Design review of a nanobody against MAK31

The target is MAK31, a subunit of the N-terminal acetyltransferase C complex from Kluyveromyces.

Target sequence: MNNLSSVKLHDLLGQALYVTLSETRSLTGKLIAIDCKANLLLDEVVENNEGHVRRMGLVSVPFAAVSSVKIKKELVSQIQAMKASIHSQYG

Starting nanobody, numbered sequentially along the chain: QVQLAESGGGLVQPGGSLRLSCSASGGSGYLFFMGWYRQAPGKQRELVASILDAGGPITNYADSVKGRFTISRDNVEKRVYLEMNNLKPEDTAVYYCNAKTLTRSYWGQGTQVTVSS

Structure prediction before any mutation:
Amino acid sequence: MNNLSSVKLHDLLGQALYVTLSETRSLTGKLIAIDCKANLLLDEVVENNEGHVRRMGLVSVPFAAVSSVKIKKELVSQIQAMKASIHSQYG
Amino acid sequence: QVQLAESGGGLVQPGGSLRLSCSASGGSGYLFFMGWYRQAPGKQRELVASILDAGGPITNYADSVKGRFTISRDNVEKRVYLEMNNLKPEDTAVYYCNAKTLTRSYWGQGTQVTVSS
């Protein structure tokens, strides 16, 4: 089971995210920026809305509107391993 | 589960000041987003001010409160504050604390702020 407690939001820059906005609406896309208004800028976005799939390209999502963010478990492991390696290099 | 508790609301005259506080307890996971919403009678809940931790803090304010309200957070104590200055009757509302992890969103029960002469 992957532990997200060590993952920070900026660790996800450049990564594919599965973002839930509501029980019926979700986006998948690559996080390319977090702007000064706390918007997640997602690129290559595909929206699923009540089962209808649409390509939307570049989308800005206020973090206040996000219900959940999911990432692949392999990415979580990679981030955790990188952080552990950095710590051991200085010890 | 995270529990959020607001305090600091009350009755104040126009031009007055109040400081709202919200403390988070319980639960696991980092609270990346903390903020204040308000809801006046007959209106929809609206975002008043927020802090997002994106490697550094990003703050936002509703246009109607810019220059009068200041949000701040204490990461050690898991608290968020709203300093409200130069209060106006239009600021009368129930104020709700909101906090989010990547996967969960939590709300407080609300605290009443009333601005009236």

All structures here are computer models, and the effects on binding are predicted from them rather than measured.

The first candidate makes F32Y in CDR1, where the phenylalanine rests against the target's K8 and L9. Under F32Y, predicted binding is worse, and the starting design remains the incumbent. The tyrosine keeps these contacts and adds a hydrogen bond to the backbone of target V7. That bond may not repay the cost of taking a hydroxyl out of water.

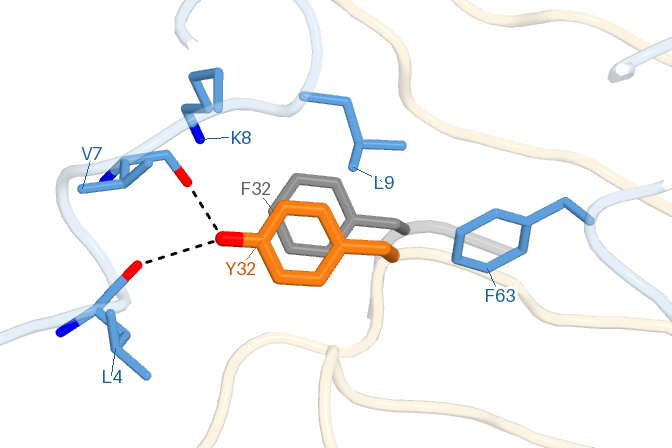
F32Y near target V7, K8, L9 and F63, with the old side chain in gray, the new one in orange and target residues in blue. Dashes in these pictures mark polar contacts in a single prediction; the text goes by what most predictions agree on, which may be fewer bonds.

Next is A54W in CDR2, whose alanine meets the target's strand residue I34. The mutation greatly weakens predicted binding. The model finds no reliable placement for the nanobody, probably because an indole cannot fit where a methyl group sat.

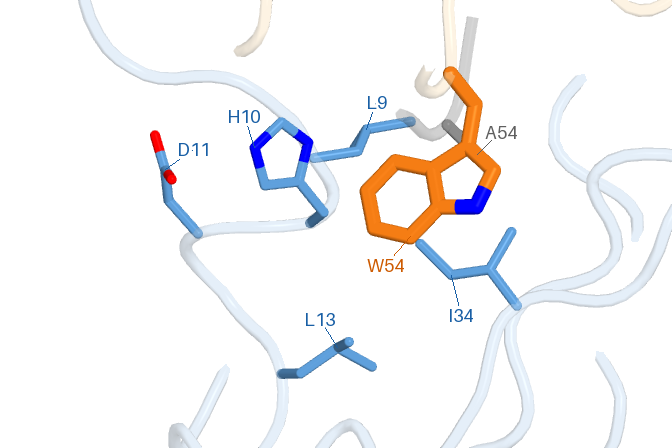
A54W with target L9, H10, D11, L13 and I34.

L102R changes a CDR3 leucine that lies against the target's V69 and forms a backbone-to-backbone hydrogen bond with it. Should L102R be made, recognition of the target is expected to deteriorate. The binding mode becomes uncertain, and a charged side chain is plausibly a poor partner for this nonpolar spot.

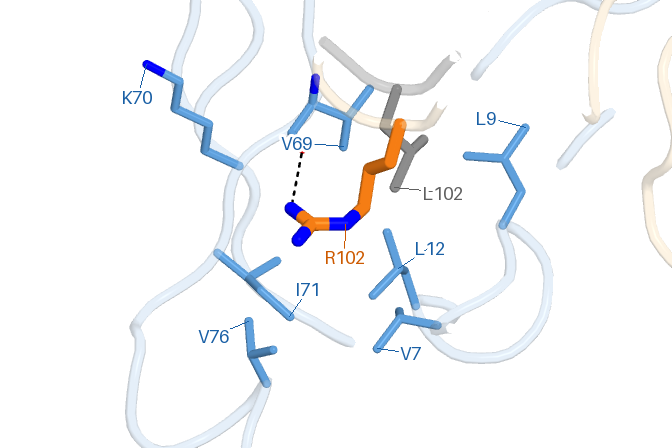
L102R among target V7, L9, L12, V69, K70 and I71.

F32V and F33Y come together in CDR1, where F32 touches the target's K8 and L9, and F33 its helical F63 and A64. With this pair, predicted binding is better, and the candidate becomes the incumbent. V32 contacts target F63 instead, Y33 keeps the old partners, and the nanobody's L102 gains target L4, V7 and L9. A smaller residue at 32 may let CDR3 settle closer, though this candidate alone cannot separate the two mutations.

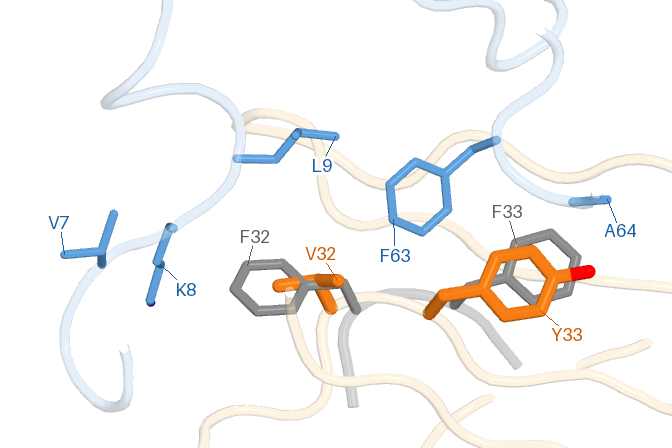
F32V and F33Y with target V7, K8, L9, F63 and A64.

L102V shortens the CDR3 leucine, now nestled among the target's L4, V7, L9, L12 and V69. It sharply weakens predicted binding, and no dependable complex emerges. Valine is still hydrophobic, but it branches close to the backbone and probably cannot reach into this cluster.

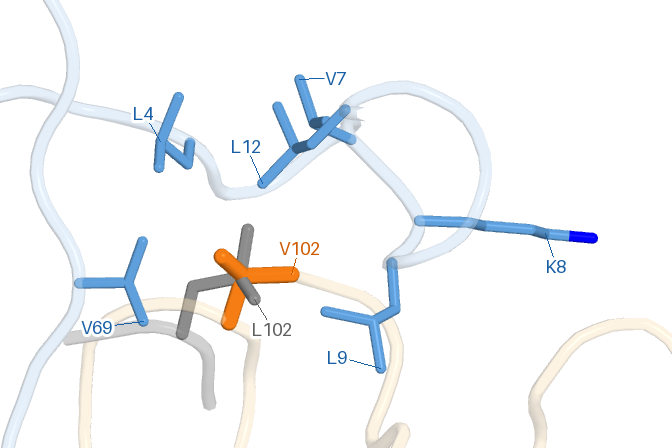
L102V with target L4, V7, K8, L9, L12 and V69.

L102P replaces the same leucine, with its hydrophobic contacts and its backbone bond to target V69. Should proline go here, recognition is predicted to deteriorate severely. The model cannot settle on an arrangement. Proline lacks both leucine's reach and a backbone NH, so it could upset the packing and the backbone pairing alike.

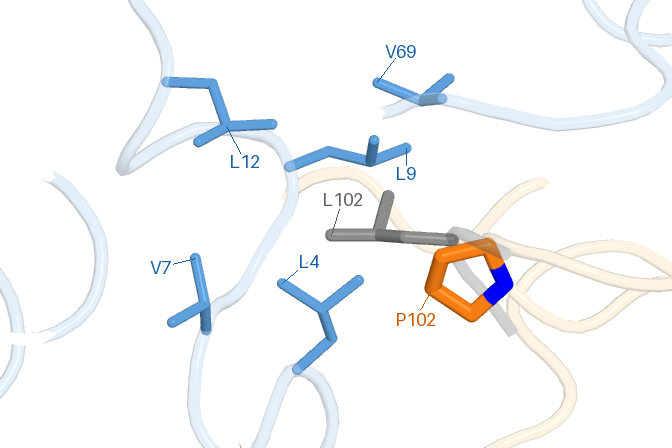
L102P with target L4, V7, L9, L12 and V69.

L52I alters a CDR2 leucine that sits between the target's L9, A38 and F63. Under L52I, computed binding is far worse. Isoleucine retains only A38. Although the nanobody's V32 picks up target L9, its N60 loses a hydrogen bond to the backbone of target K37, and its L102 and T103 lose target L9 and L4 respectively. The two side chains are the same size, so the position of the branch seems to matter, with effects that spread across the interface.

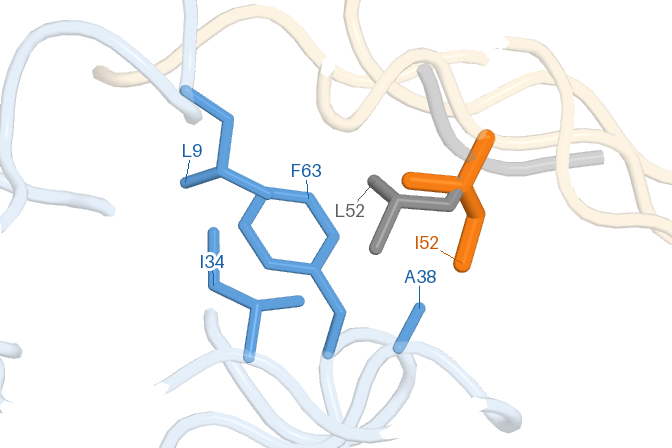
L52I with target L9, I34, A38 and F63.

Y30Q replaces a CDR1 tyrosine lying along the target's K8. It leaves predicted binding essentially unchanged, and the incumbent stays. Glutamine also lies against K8, which suggests that this contact does not need an aromatic ring.

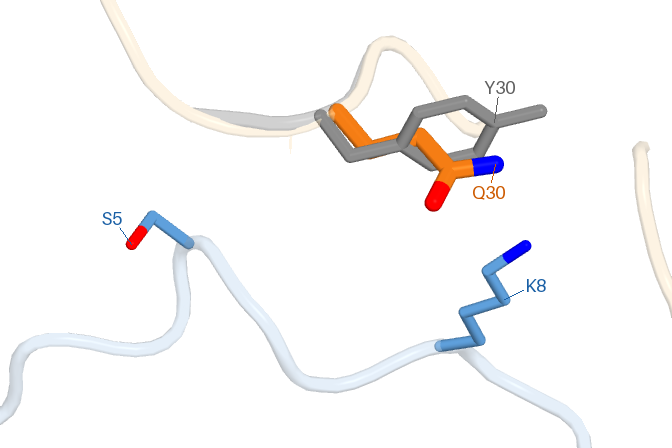
Y30Q beside target S5 and K8.

D53W changes a CDR2 aspartate that only grazes target L9. Should D53W be made, recognition is expected to deteriorate greatly. The nanobody has no convincing position on the target. So light a contact does not explain the loss; the aspartate may help shape CDR2, or tryptophan may be too large.

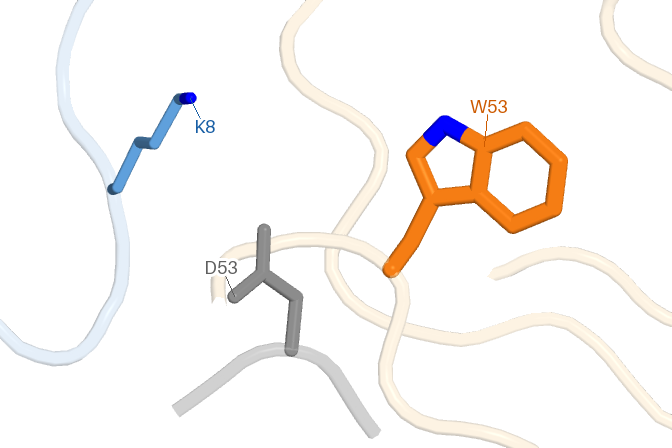
D53W near target K8, with the variant laid onto the earlier design's pose.

Y33F restores the original phenylalanine at a position facing the target's F63 and A64. Under Y33F, predicted binding is better, and this becomes the incumbent. The contacts are the same, so the hydroxyl was probably a burden against a nonpolar patch. The design now differs from the start only by F32V, which identifies that mutation as the helpful half of the earlier pair.

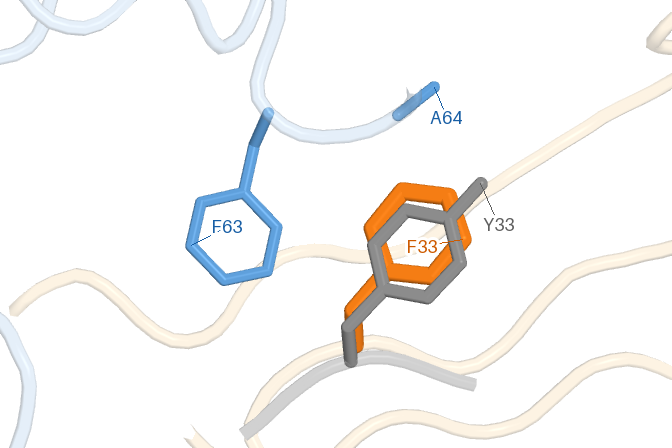
Y33F against target F63 and A64.

A54Y returns to the alanine next to target I34. It greatly weakens predicted binding. The tyrosine reaches the target's L9, H10 and L13 as well as I34, and the nanobody's V32 gains target L9, but the backbone of its G55 loses a hydrogen bond to target H10. As with tryptophan, a large ring seems to disturb a close fit, and the added contacts do not compensate.

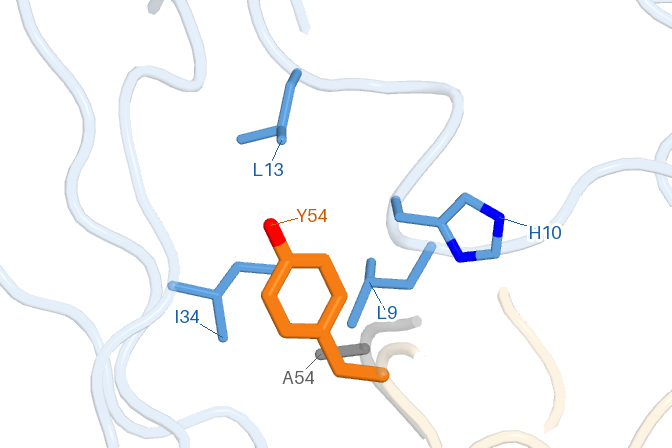
A54Y with target L9, H10, L13 and I34.

T59M changes a CDR2 threonine that just brushes target C36. Should T59M be made, recognition is predicted to continue about as before, so the incumbent is kept. Methionine finds no lasting partner, consistent with a position at the margin of the site. A new hydrogen bond from the nanobody's K100 to the backbone of target F63 brings no evident benefit.

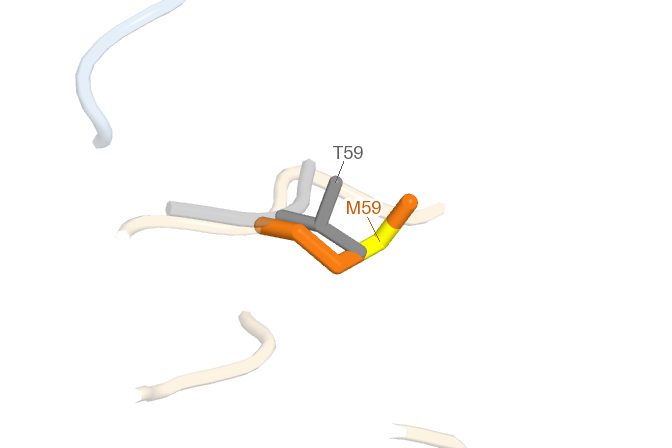
T59M, with no target residue close enough to be drawn.

Y30W and V32I enlarge two CDR1 residues, which touch the target's K8 and F63 respectively. Under the pair, predicted binding is far worse. W30 stays on K8, and I32 meets both L9 and F63. In CDR3, K100 bonds to the backbone of target F63 but no longer rests against A64, while L102 gains target L12. These shifts do not clearly account for the drop. Crowding is possible, but neither mutation is tested alone.

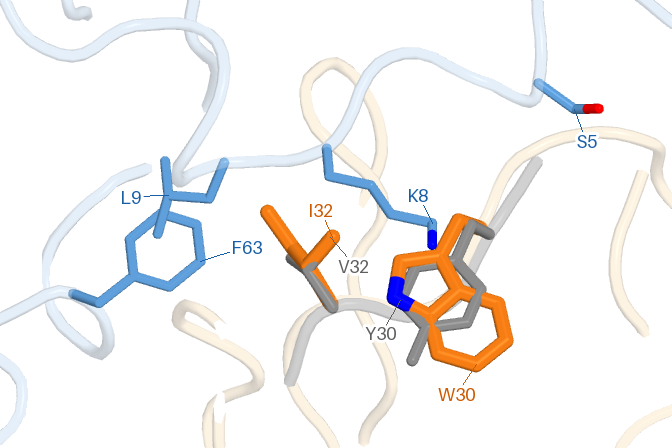
Y30W and V32I with target S5, K8, L9 and F63.

G29S adds a side chain to a CDR1 glycine in glancing contact with target S5. It strengthens predicted binding and is carried forward in the new incumbent. The serine has no consistent target partner itself, but the nanobody's Y30 now hydrogen-bonds to the backbone of target L9, and V32 also contacts L9. Serine is less flexible than glycine and may hold the loop in a shape that suits its neighbors.

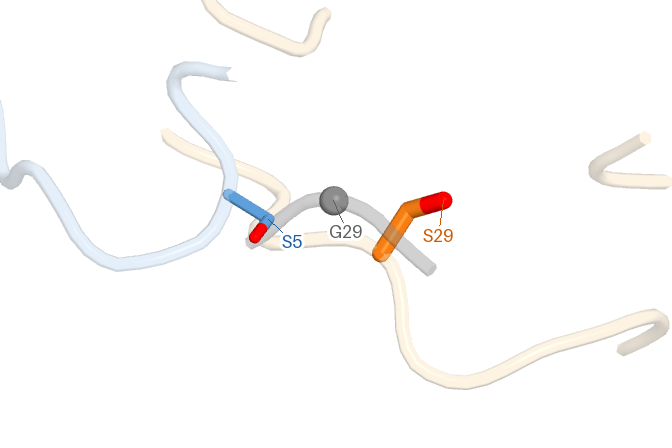
G29S near target S5.

L102E puts an acid in place of the leucine, which in this incumbent contacts target L4 and L9 and keeps its backbone bond to V69. Should L102E be made, recognition is expected to deteriorate sharply. No trustworthy structure results. Together with the arginine variant, this suggests that the hydrophobic cluster accepts neither sign of charge.

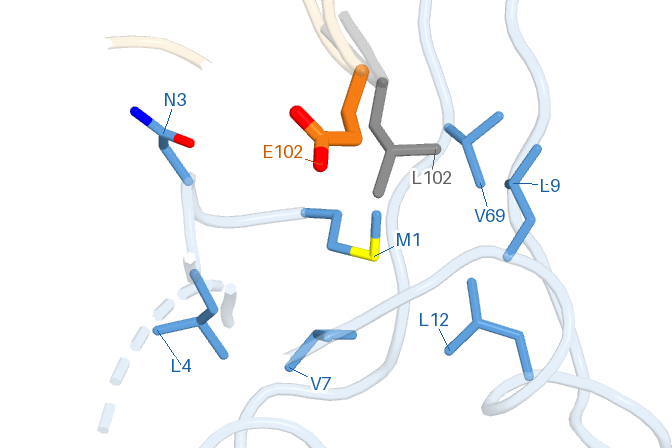
L102E among target M1, N3, L4, V7, L9, L12 and V69.

L52G removes the side chain that bridges the target's L9, A38 and F63. Under L52G, predicted binding is far worse, and the docking becomes unreliable. Glycine would leave a gap between these nonpolar residues and could loosen CDR2. Like isoleucine, it probably fails to fill the space that leucine occupies.

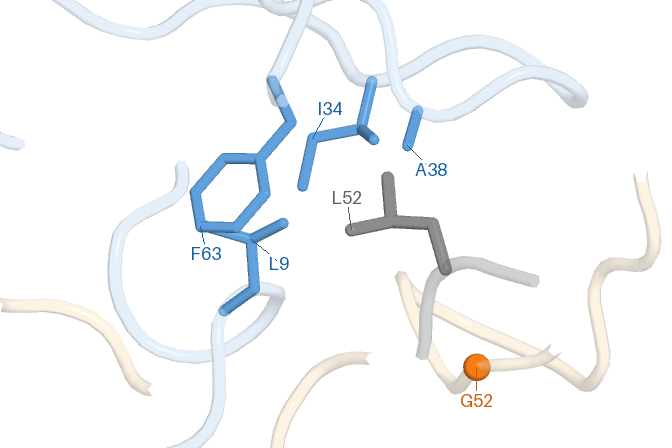
L52G with target L9, I34, A38 and F63.

D53Y is paired with T103L in CDR3. The aspartate skims target L9, and the threonine lightly meets target L4, S67, S68 and V69. Together the mutations greatly weaken predicted binding. Y53 remains marginal and L103 leans on target K70, while the nanobody's Y30 and N60 lose their hydrogen bonds to the backbones of target L9 and K37. Losses this far apart suggest a shift of the whole nanobody, which cannot be assigned to either mutation.

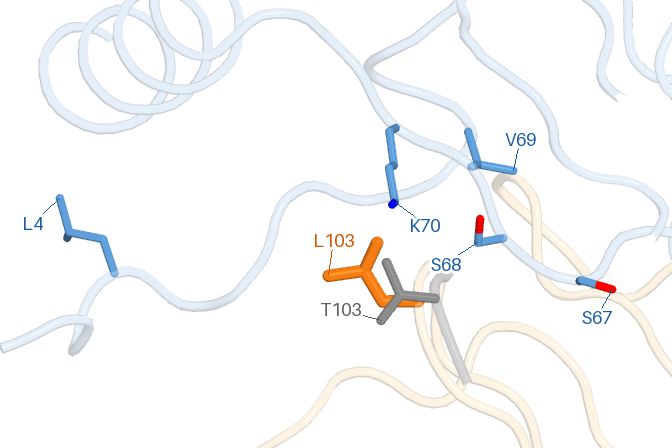
T103L with target L4, S67, S68, V69 and K70.

F33L and D53G replace the ring against target F63 and A64 and the aspartate at the edge of target L9. Should both be made, recognition is predicted to deteriorate severely. The model yields no credible complex. Lost aromatic packing, a looser CDR2 or both could be responsible.

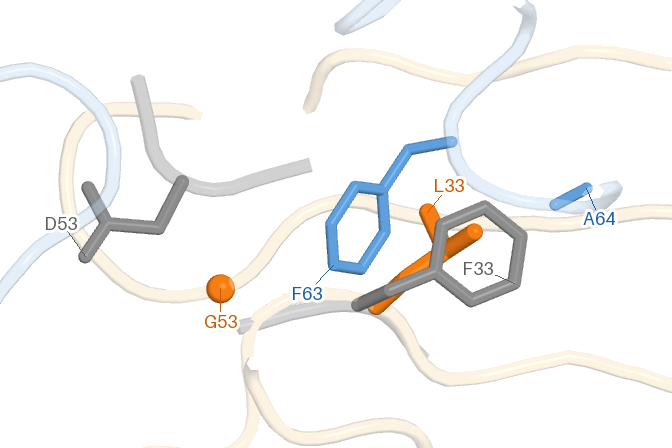
F33L and D53G, shown with target F63 and A64.

P57G changes a CDR2 proline that has no regular contact with the target. Under P57G, predicted binding is worse. Glycine makes no lasting contact either, and the nanobody's G55 loses its hydrogen bond to target H10. Its Y30 gains target V7, and L102 trades target L9 for L12. The proline likely stiffens the turn that presents G55.

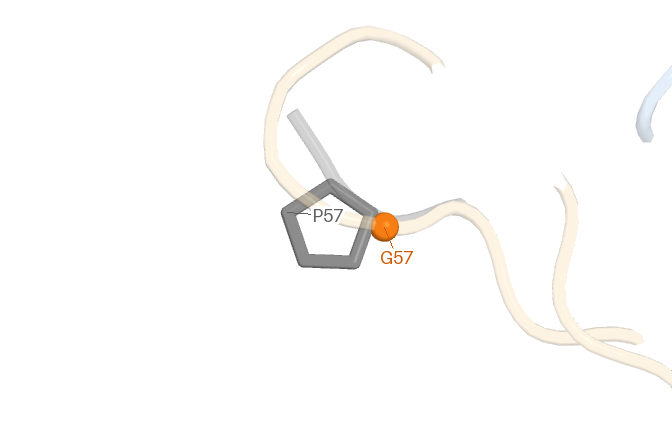
P57G, with no target residue near enough to be drawn.

The best design overall is the G29S candidate, which differs from the start by G29S and F32V. Its predicted binding is far better than the starting design's, and its interface is modelled with confidence.

Final sequence: QVQLAESGGGLVQPGGSLRLSCSASGGSSYLVFMGWYRQAPGKQRELVASILDAGGPITNYADSVKGRFTISRDNVEKRVYLEMNNLKPEDTAVYYCNAKTLTRSYWGQGTQVTVSS

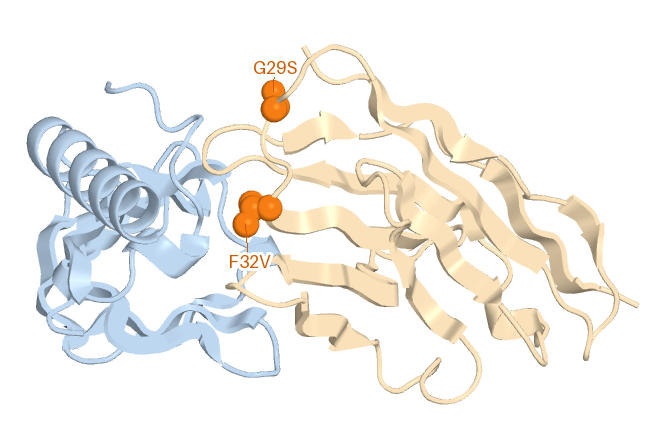
The final complex, with the target in pale blue, the nanobody in pale orange and the side chains that differ from the start as orange spheres.

The predictions favor a binder that covers the target's nonpolar surface around L9 and F63 with closely fitting side chains. On the nanobody, that means leucine at 52 between target L9, A38 and F63, and leucine at 102 against target L4 and L9, with its backbone paired to V69. Valine is preferred to an aromatic residue at 32, and phenylalanine to tyrosine at 33. Position 54 does best with a small alanine against target I34.

Around this core, the favored design forms hydrogen bonds from Y30 to the backbone of target L9, from the G55 backbone to target H10, from N60 to the backbone of target K37, and from K100 to the backbones of target A64 and V66. Its I58 rests on target C36 and A38, and its K66 sits near the like charge of target K37. Of these nanobody positions only 30 is varied, and it tolerates glutamine before G29S is introduced. The predictions also favor S29 and P57, probably for loop shape, while methionine at 59 makes little difference.

The predictions argue against charge, proline or a shorter branched residue at 102, isoleucine or glycine at 52, large rings at 54, and enlarging 30 and 32 together. D53 is best kept, since every candidate that replaces it fares far worse, although only tryptophan is tested alone. Added contacts are a poor guide on this target, especially when they come at the expense of the hydrogen bonds to its H10 or K37.